A methionine sits in a loop between short stretches of strand, offering a long, flexible, greasy side chain to anything that docks there. It belongs to our target, the guanine nucleotide exchange domain of a Dictyostelium translation elongation factor EF1B beta/delta protein. The structures you'll hear about were computed, and every effect on binding was judged from a modelled interface, never measured.

Here is the target: MTGKISIVFRVSPLDEETDIKEVESKVRSITKEGLLWGDSKIEPVFGDIKLLKILAVIDSSVSVEDIEQEISDFDDLVQSVTCENMSLI

And here is the starting nanobody, numbered sequentially like the target: QVQLVESGGGLVQAGGSLRLSCAASGSLSGANFEGWYRQAPGKQRELVAAILGSGMIGYADSVKGRFTLSRDNAKNTVYLQMNSLKPEDTAVYYCNVYKGREYWGQGTQVTVSS

The two are predicted to dock like this:
Amino acid sequence: MTGKISIVFRVSPLDEETDIKEVESKVRSITKEGLLWGDSKIEPVFGDIKLLKILAVIDSSVSVEDIEQEISDFDDLVQSVTCENMSLI
Amino acid sequence: QVQLVESGGGLVQAGGSLRLSCAASGSLSGANFEGWYRQAPGKQRELVAAILGSGMIGYADSVKGRFTLSRDNAKNTVYLQMNSLKPEDTAVYYCNVYKGREYWGQGTQVTVSS
């Protein structure tokens, strides 16, 4: 079946001492059939705190809630995760 | 097994509105994906609007601002409100759900006259 979904995951690190590149590496380590990781950006927020925005392309079989849970379960690296910028492609 | 039945299609003048319904024979709770595709004659089927299991809703650029997707969980029904219809919206509209496997309705014709 055709139809793909583009989503951006917004991942906040545990604290300002957290290496945001380690966060990205752990997020990219998540694999699921129908999930492709794309480009990412590291953006400053306040003070020394940075966040990760990373693109995912998924098909209809992929559960976004499951991905959010897996990201959130990196308890030593991740404070929070949200989804944004859903596009149908 | 879930069965999907679309309704609400028909003939409408450009600028008009229609509301499509997709009634499911079983619970849609826990579905990863619920959406509408459309297919015009001689064209490939395109994804128009979708609700993900997370509750996020997305639209194709061609329908943003004109179409609204909603769900009534009590009725196991997904609605597509189509406003400001254009002749280019003419197509067969198909309801599609992924819950453990993929389900399709038989489609409902929407025809927009100029």

That methionine is M86. At the outset, the binder's CDR2 lay against it, while CDR1 and CDR3 met the target's loop around S60. Each mutant was built on the running best.

## Mutant 1: I57Y

I57Y likely disfavored complex formation. The binder's I57, in CDR2, had only grazed target M86, and with tyrosine there, no reliable pose emerged. So faint a contact doesn't explain the loss. We kept the starting design.

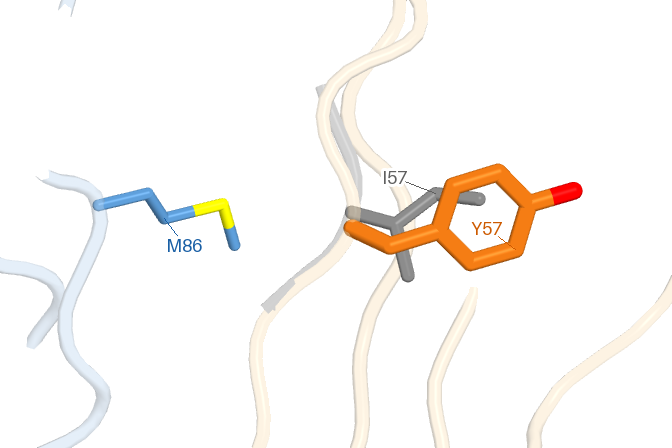
I57Y beside target M86, with the old side chain in gray, the new one in orange and the target's residues in blue. Here and below, any dashes link polar atoms that lie close in one sampled model; the text goes by what most predictions agree on, which may be fewer bonds.

## Mutant 2: N32L+M56Y+Y98T

What N32L+M56Y+Y98T did, basically, was reduce predicted binding. In CDR1, N32 had hydrogen-bonded to the target's S61 backbone, which a leucine side chain cannot do. M56 in CDR2 had rested on target C83, E84 and M86, and Y98 in CDR3 on S60 and S61. The mutant found no convincing placement, and we can't single out a culprit.

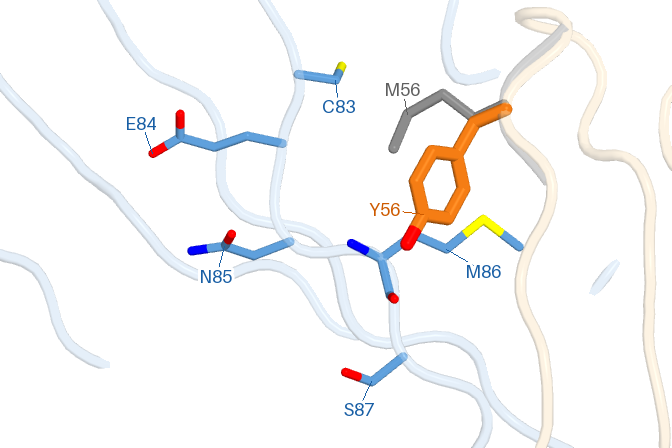
M56Y, laid onto the earlier pose, with target C83 through S87.

## Mutant 3: G58V

The G58V variant's predicted affinity sank below the running best. G58, in CDR2, had brushed target M86 and L88. Valine might seem a natural partner for those hydrophobic residues, yet the docking became uncertain. Perhaps there was no room for a side chain.

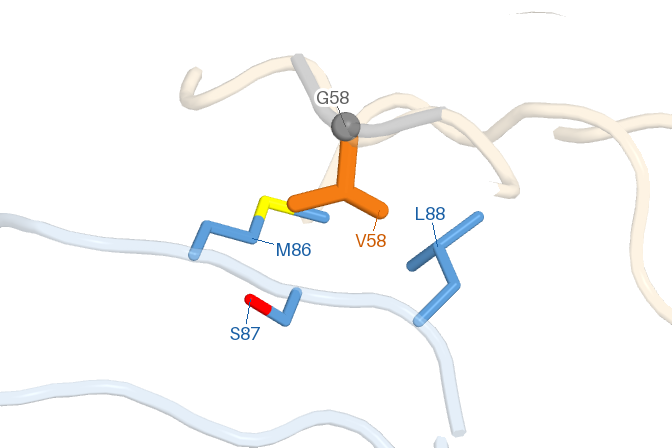
G58V, laid onto the earlier pose, near target M86, S87 and L88.

## Mutant 4: G53D

Relative to the running best, G53D was predicted to bind far better. This CDR2 glycine had hardly reached target E65. Aspartate nestled against S63, V64 and E65, hydrogen-bonding to S63 and to the backbone of V64 and E65.

Why put an acid beside a glutamate? Those backbone groups lie at the start of a helix, where exposed amides welcome a carboxylate, and that plausibly outweighed the repulsion. Elsewhere, binder N32 picked up target V62, while binder A50 let go of L88. This became the running best.

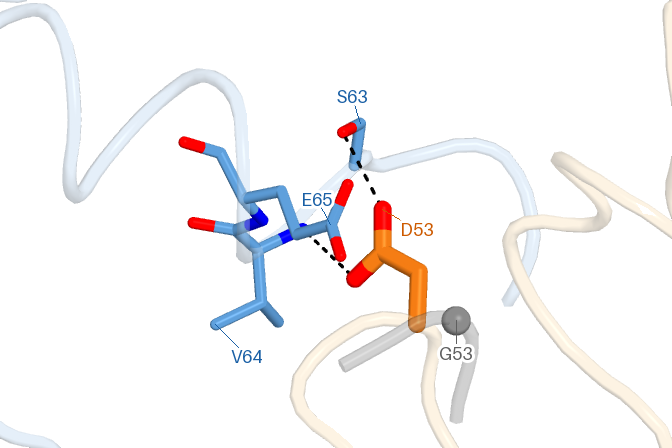
G53D with target S63, V64 and E65.

## Mutant 5: N32T+L52N+S54R

Once N32T+L52N+S54R was made, the modelled interaction was strengthened. T32 kept touching target V62 and S63, but the backbone hydrogen bond moved from S61 to S60. In CDR2, L52 had contacted target I5 and M86, whereas N52 contacted V64 and M86.

S54 had met only V64, but the longer R54 stretched along V64, E65 and E68 and formed a salt bridge with E68. A positive charge suits that acidic helix, though this mutant didn't isolate its contribution. All three substitutions went forward.

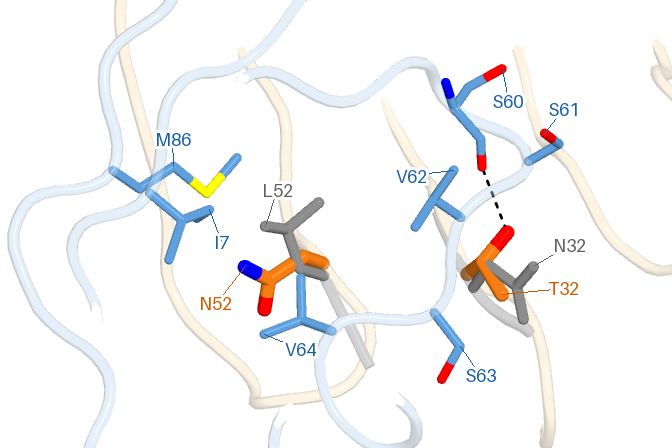
N32T+L52N with target I7, S60 through V64, and M86.

## Mutant 6: G58D

Computationally, the binder carrying G58D bound very unfavorably compared with the running best, and had no dependable pose. Where glycine had skimmed target M86 and L88, aspartate would put a charge beside greasy side chains. But valine had also cost us here, so crowding, or a need for glycine's backbone freedom, better fits both results.

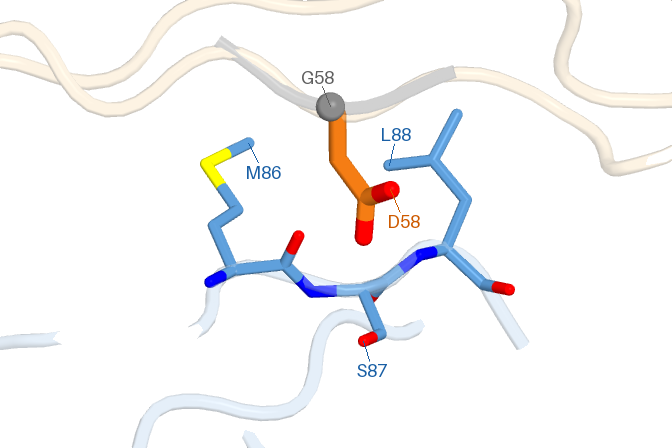
G58D, laid onto the earlier pose, beside target M86, S87 and L88.

## Mutant 7: N52F

N52F likely disfavored complex formation, and strongly. The binder's N52 had sat against target V64 and M86; phenylalanine left the complex without a credible arrangement. Since both leucine and asparagine had been accommodated, I'd suspect the ring was too bulky.

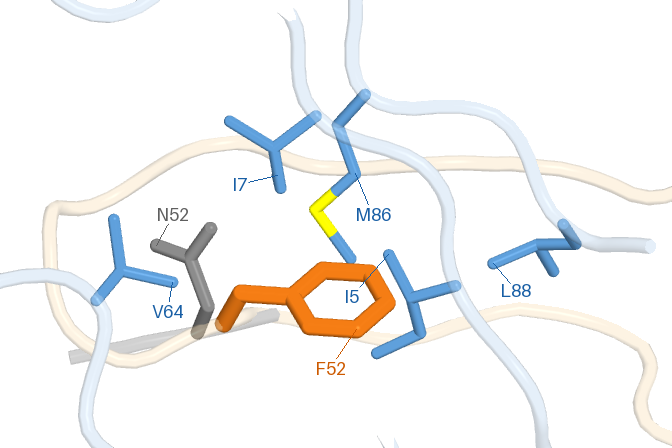
N52F, laid onto the earlier pose, among target I5, I7, V64, M86 and L88.

## Mutant 8: F33Y+I57T+G58D

What F33Y+I57T+G58D did was sharply reduce predicted binding. F33, in CDR1, had leaned on target I5 and S60, while I57 and G58 had lain at the edge of M86. No trustworthy pose remained. G58D had been very damaging by itself, so we learned little about its companions.

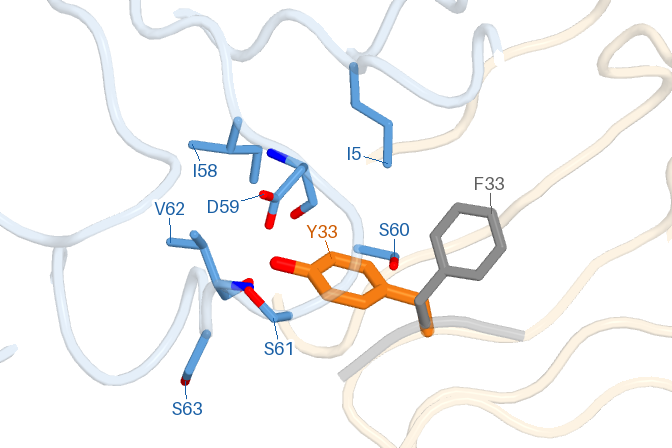
F33Y, laid onto the earlier pose, with target I5 and I58 through S63.

## Mutant 9: F33R

The F33R variant's affinity probably sank far below the running best, according to the prediction. Phenylalanine had covered target I5 and S60, but arginine made no lasting contact, and the binder shifted. Its T32 lost V62 and the hydrogen bond to S60, and its Y98 lost S60 too. A charged group is presumably a poor cover for the hydrophobic I5.

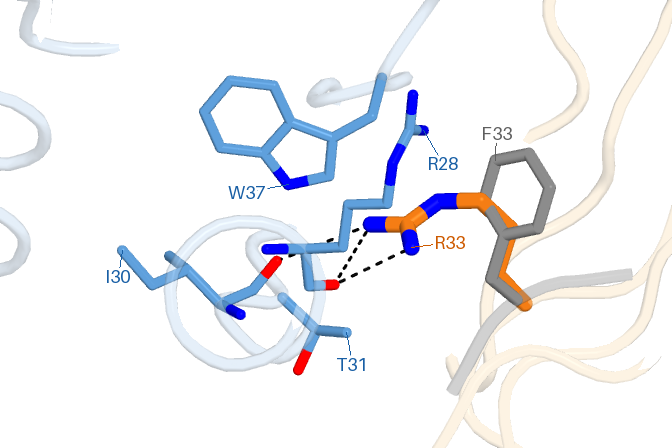
F33R, with the old binder laid onto the new pose and target R28, I30, T31 and W37 drawn.

## Mutant 10: F33L+N96S+Y98N

Relative to the running best, F33L+N96S+Y98N was predicted to bind better. L33 kept phenylalanine's contacts with target I5 and S60, using a smaller hydrophobic side chain. N98 stayed against S60 and S61 and added a hydrogen bond to S60. Position 96, in CDR3, had no persistent target contact before or after.

Meanwhile, binder T32 gained S61, framework L47 gained I5, and A50 regained L88. Smaller side chains may have let the surfaces settle closer, though the credit belongs to the set. This was our new running best.

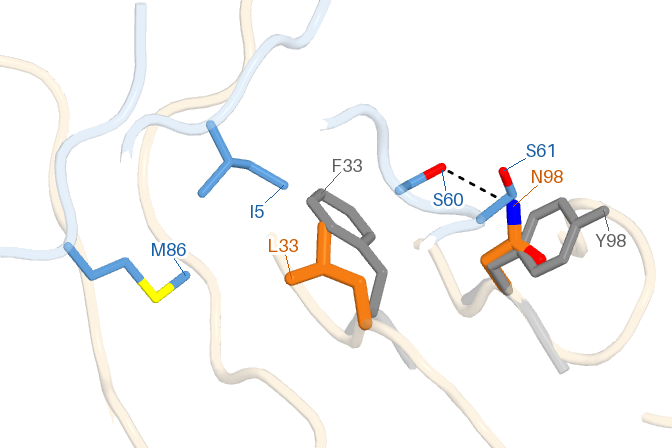
Y98N+F33L with target I5, S60, S61 and M86.

## Mutant 11: N52Y+G58L+N98D

Once N52Y+G58L+N98D was made, the predicted interaction was severely undermined, leaving no clear docking. Tyrosine brought a ring back to the spot facing target V64 and M86, and leucine replaced the glycine beside M86 and L88. Both echoed earlier losses. Aspartate also put a charge where N98 had hydrogen-bonded to S60, but we can't separate its effect.

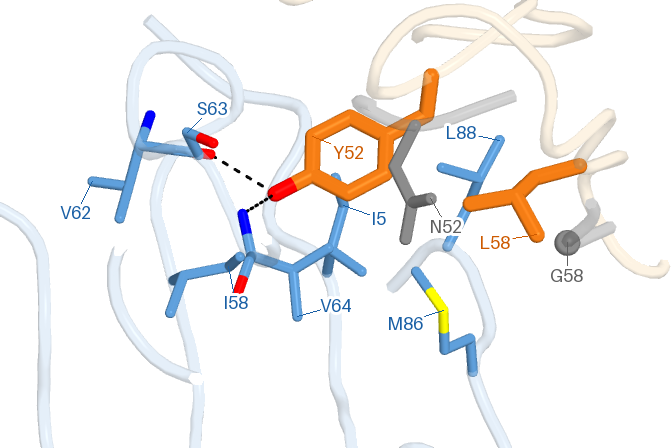
N52Y+G58L with target I5, I58, V62 through V64, M86 and L88.

## Mutant 12: T32P+Y59G+N98D

Computationally, the binder carrying T32P+Y59G+N98D fared far worse than the running best and couldn't be placed with confidence. T32 and N98 had both hydrogen-bonded to target S60. Proline has no hydrogen to donate, and neither does aspartate's charged side chain, so those bonds may have suffered. Y59, in CDR2, had only lightly touched S87 and L88, though losing its ring could have unsettled the binder itself.

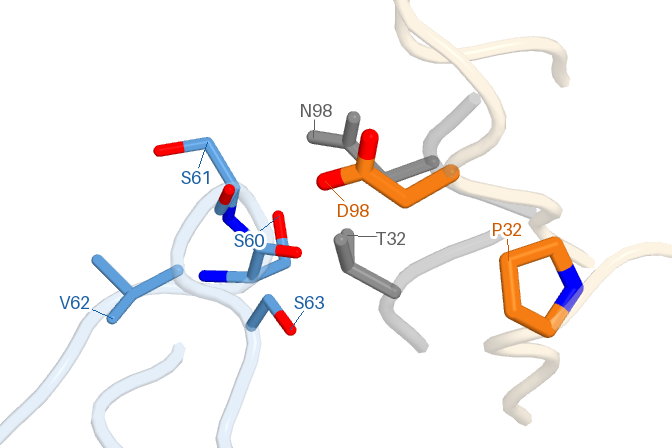
N98D+T32P, laid onto the earlier pose, along target S60 through S63.

## Mutant 13: D53M+R54G+G58R

D53M+R54G+G58R likely disfavored complex formation by a wide margin, and the pose was left unresolved. Methionine couldn't reproduce D53's hydrogen bonds at the start of the target helix, and glycine couldn't supply R54's salt bridge to E68. Arginine also brought bulk next to M86 and L88. Any of these might have mattered.

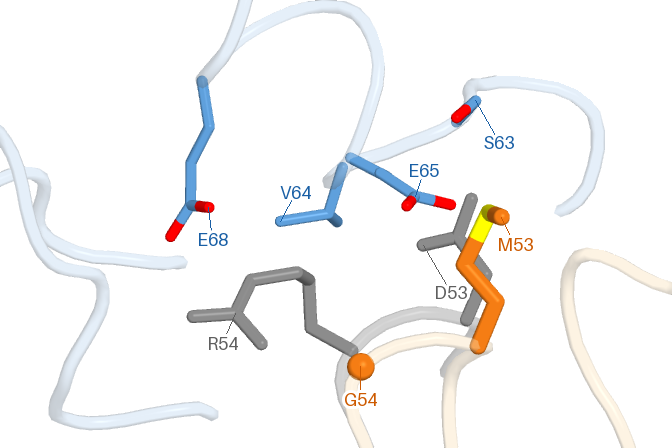
D53M+R54G, laid onto the earlier pose, facing target S63, V64, E65 and E68.

## Mutant 14: A50I

What A50I did was reduce predicted binding. In CDR2, A50 had touched only target L88, whereas isoleucine reached I5, M86 and L88. But the binder's L47 lost its contact with I5. The larger side chain may have displaced its neighbor, so touching more of the target needn't mean a better fit. We kept alanine.

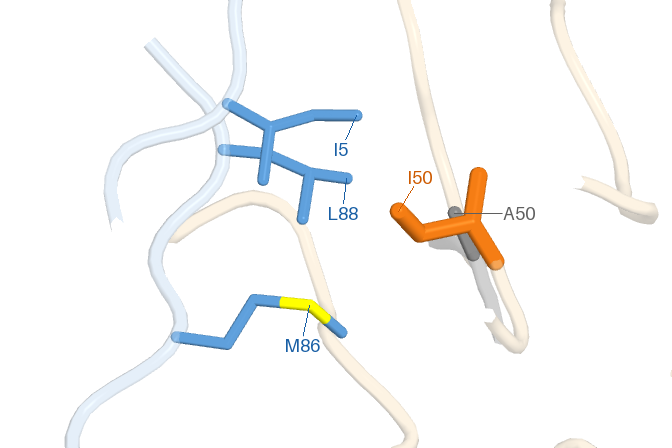
A50I against target I5, M86 and L88.

## Mutant 15: T32Q+D53Y+N98L

The T32Q+D53Y+N98L variant's expected affinity fell far below the running best, with no firm pose. All three original residues had made hydrogen bonds: T32 and N98 to target S60, and D53 to S63 through E65. Their replacements were longer, bulkier or nonpolar, and probably matched this polar stretch poorly.

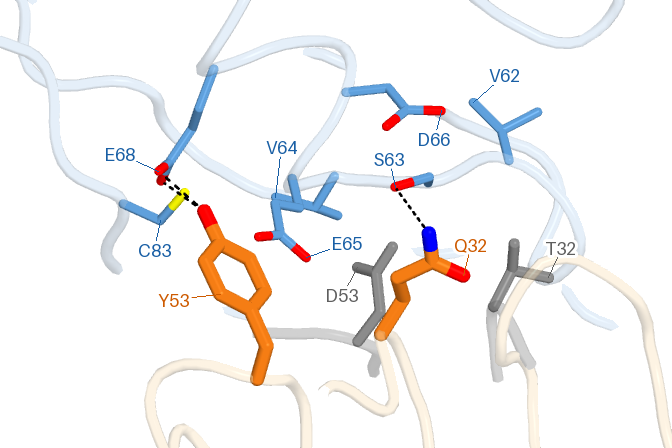
D53Y+T32Q with target V62 through D66, E68 and C83.

## Mutant 16: D53G+R54S+N98Y

Relative to the running best, D53G+R54S+N98Y was predicted to bind far worse. It restored three starting residues, removing the side chains that had bonded to the target's helix start, E68 and S60. The binder no longer docked convincingly, which suggests that its other substitutions depended on at least some of this polar support.

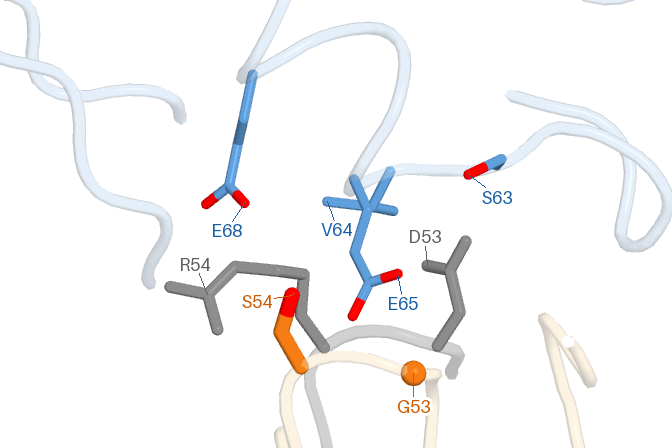
R54S+D53G, laid onto the earlier pose, with target S63, V64, E65 and E68.

## What this target wants

The best design overall was mutant 10, carrying N32T+F33L+L52N+G53D+S54R+N96S+Y98N. Its interface was modelled with confidence, and its predicted binding was far better than the starting design's.

Here is its sequence: QVQLVESGGGLVQAGGSLRLSCAASGSLSGATLEGWYRQAPGKQRELVAAINDRGMIGYADSVKGRFTLSRDNAKNTVYLQMNSLKPEDTAVYYCSVNKGREYWGQGTQVTVSS

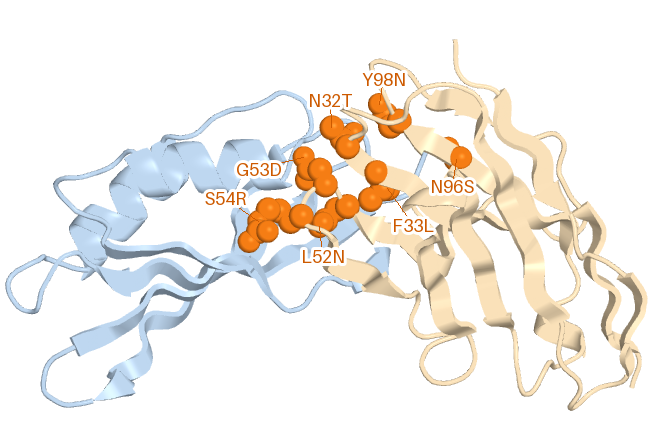
The final complex, with the target in pale blue, the binder in pale orange and the side chains that differ from the start as orange spheres.

So what did the predictions favor? First, aspartate at binder position 53, hydrogen-bonding to target S63 and the V64 and E65 backbone. That was the one gain traced to a single substitution. Next, with support only from combinations, they favored arginine at 54 for target E68, and compact polar residues at 32 and 98 for S60.

Over the target's hydrophobic surface, they favored modest side chains: binder L33 and L47 on I5, A50 on L88, and N52 and M56 around M86. At the rim, binder Y37 and W104 met target M1, and E102 hydrogen-bonded to S60, though none of those was varied.

They argued against arginine at binder position 33, an aromatic ring at 52, extra bulk at 50, tyrosine at 57, and replacing the glycine at 58. In these models, the target preferred well-placed hydrogen bonds along its loop and helix, with an uncrowded fit around M86.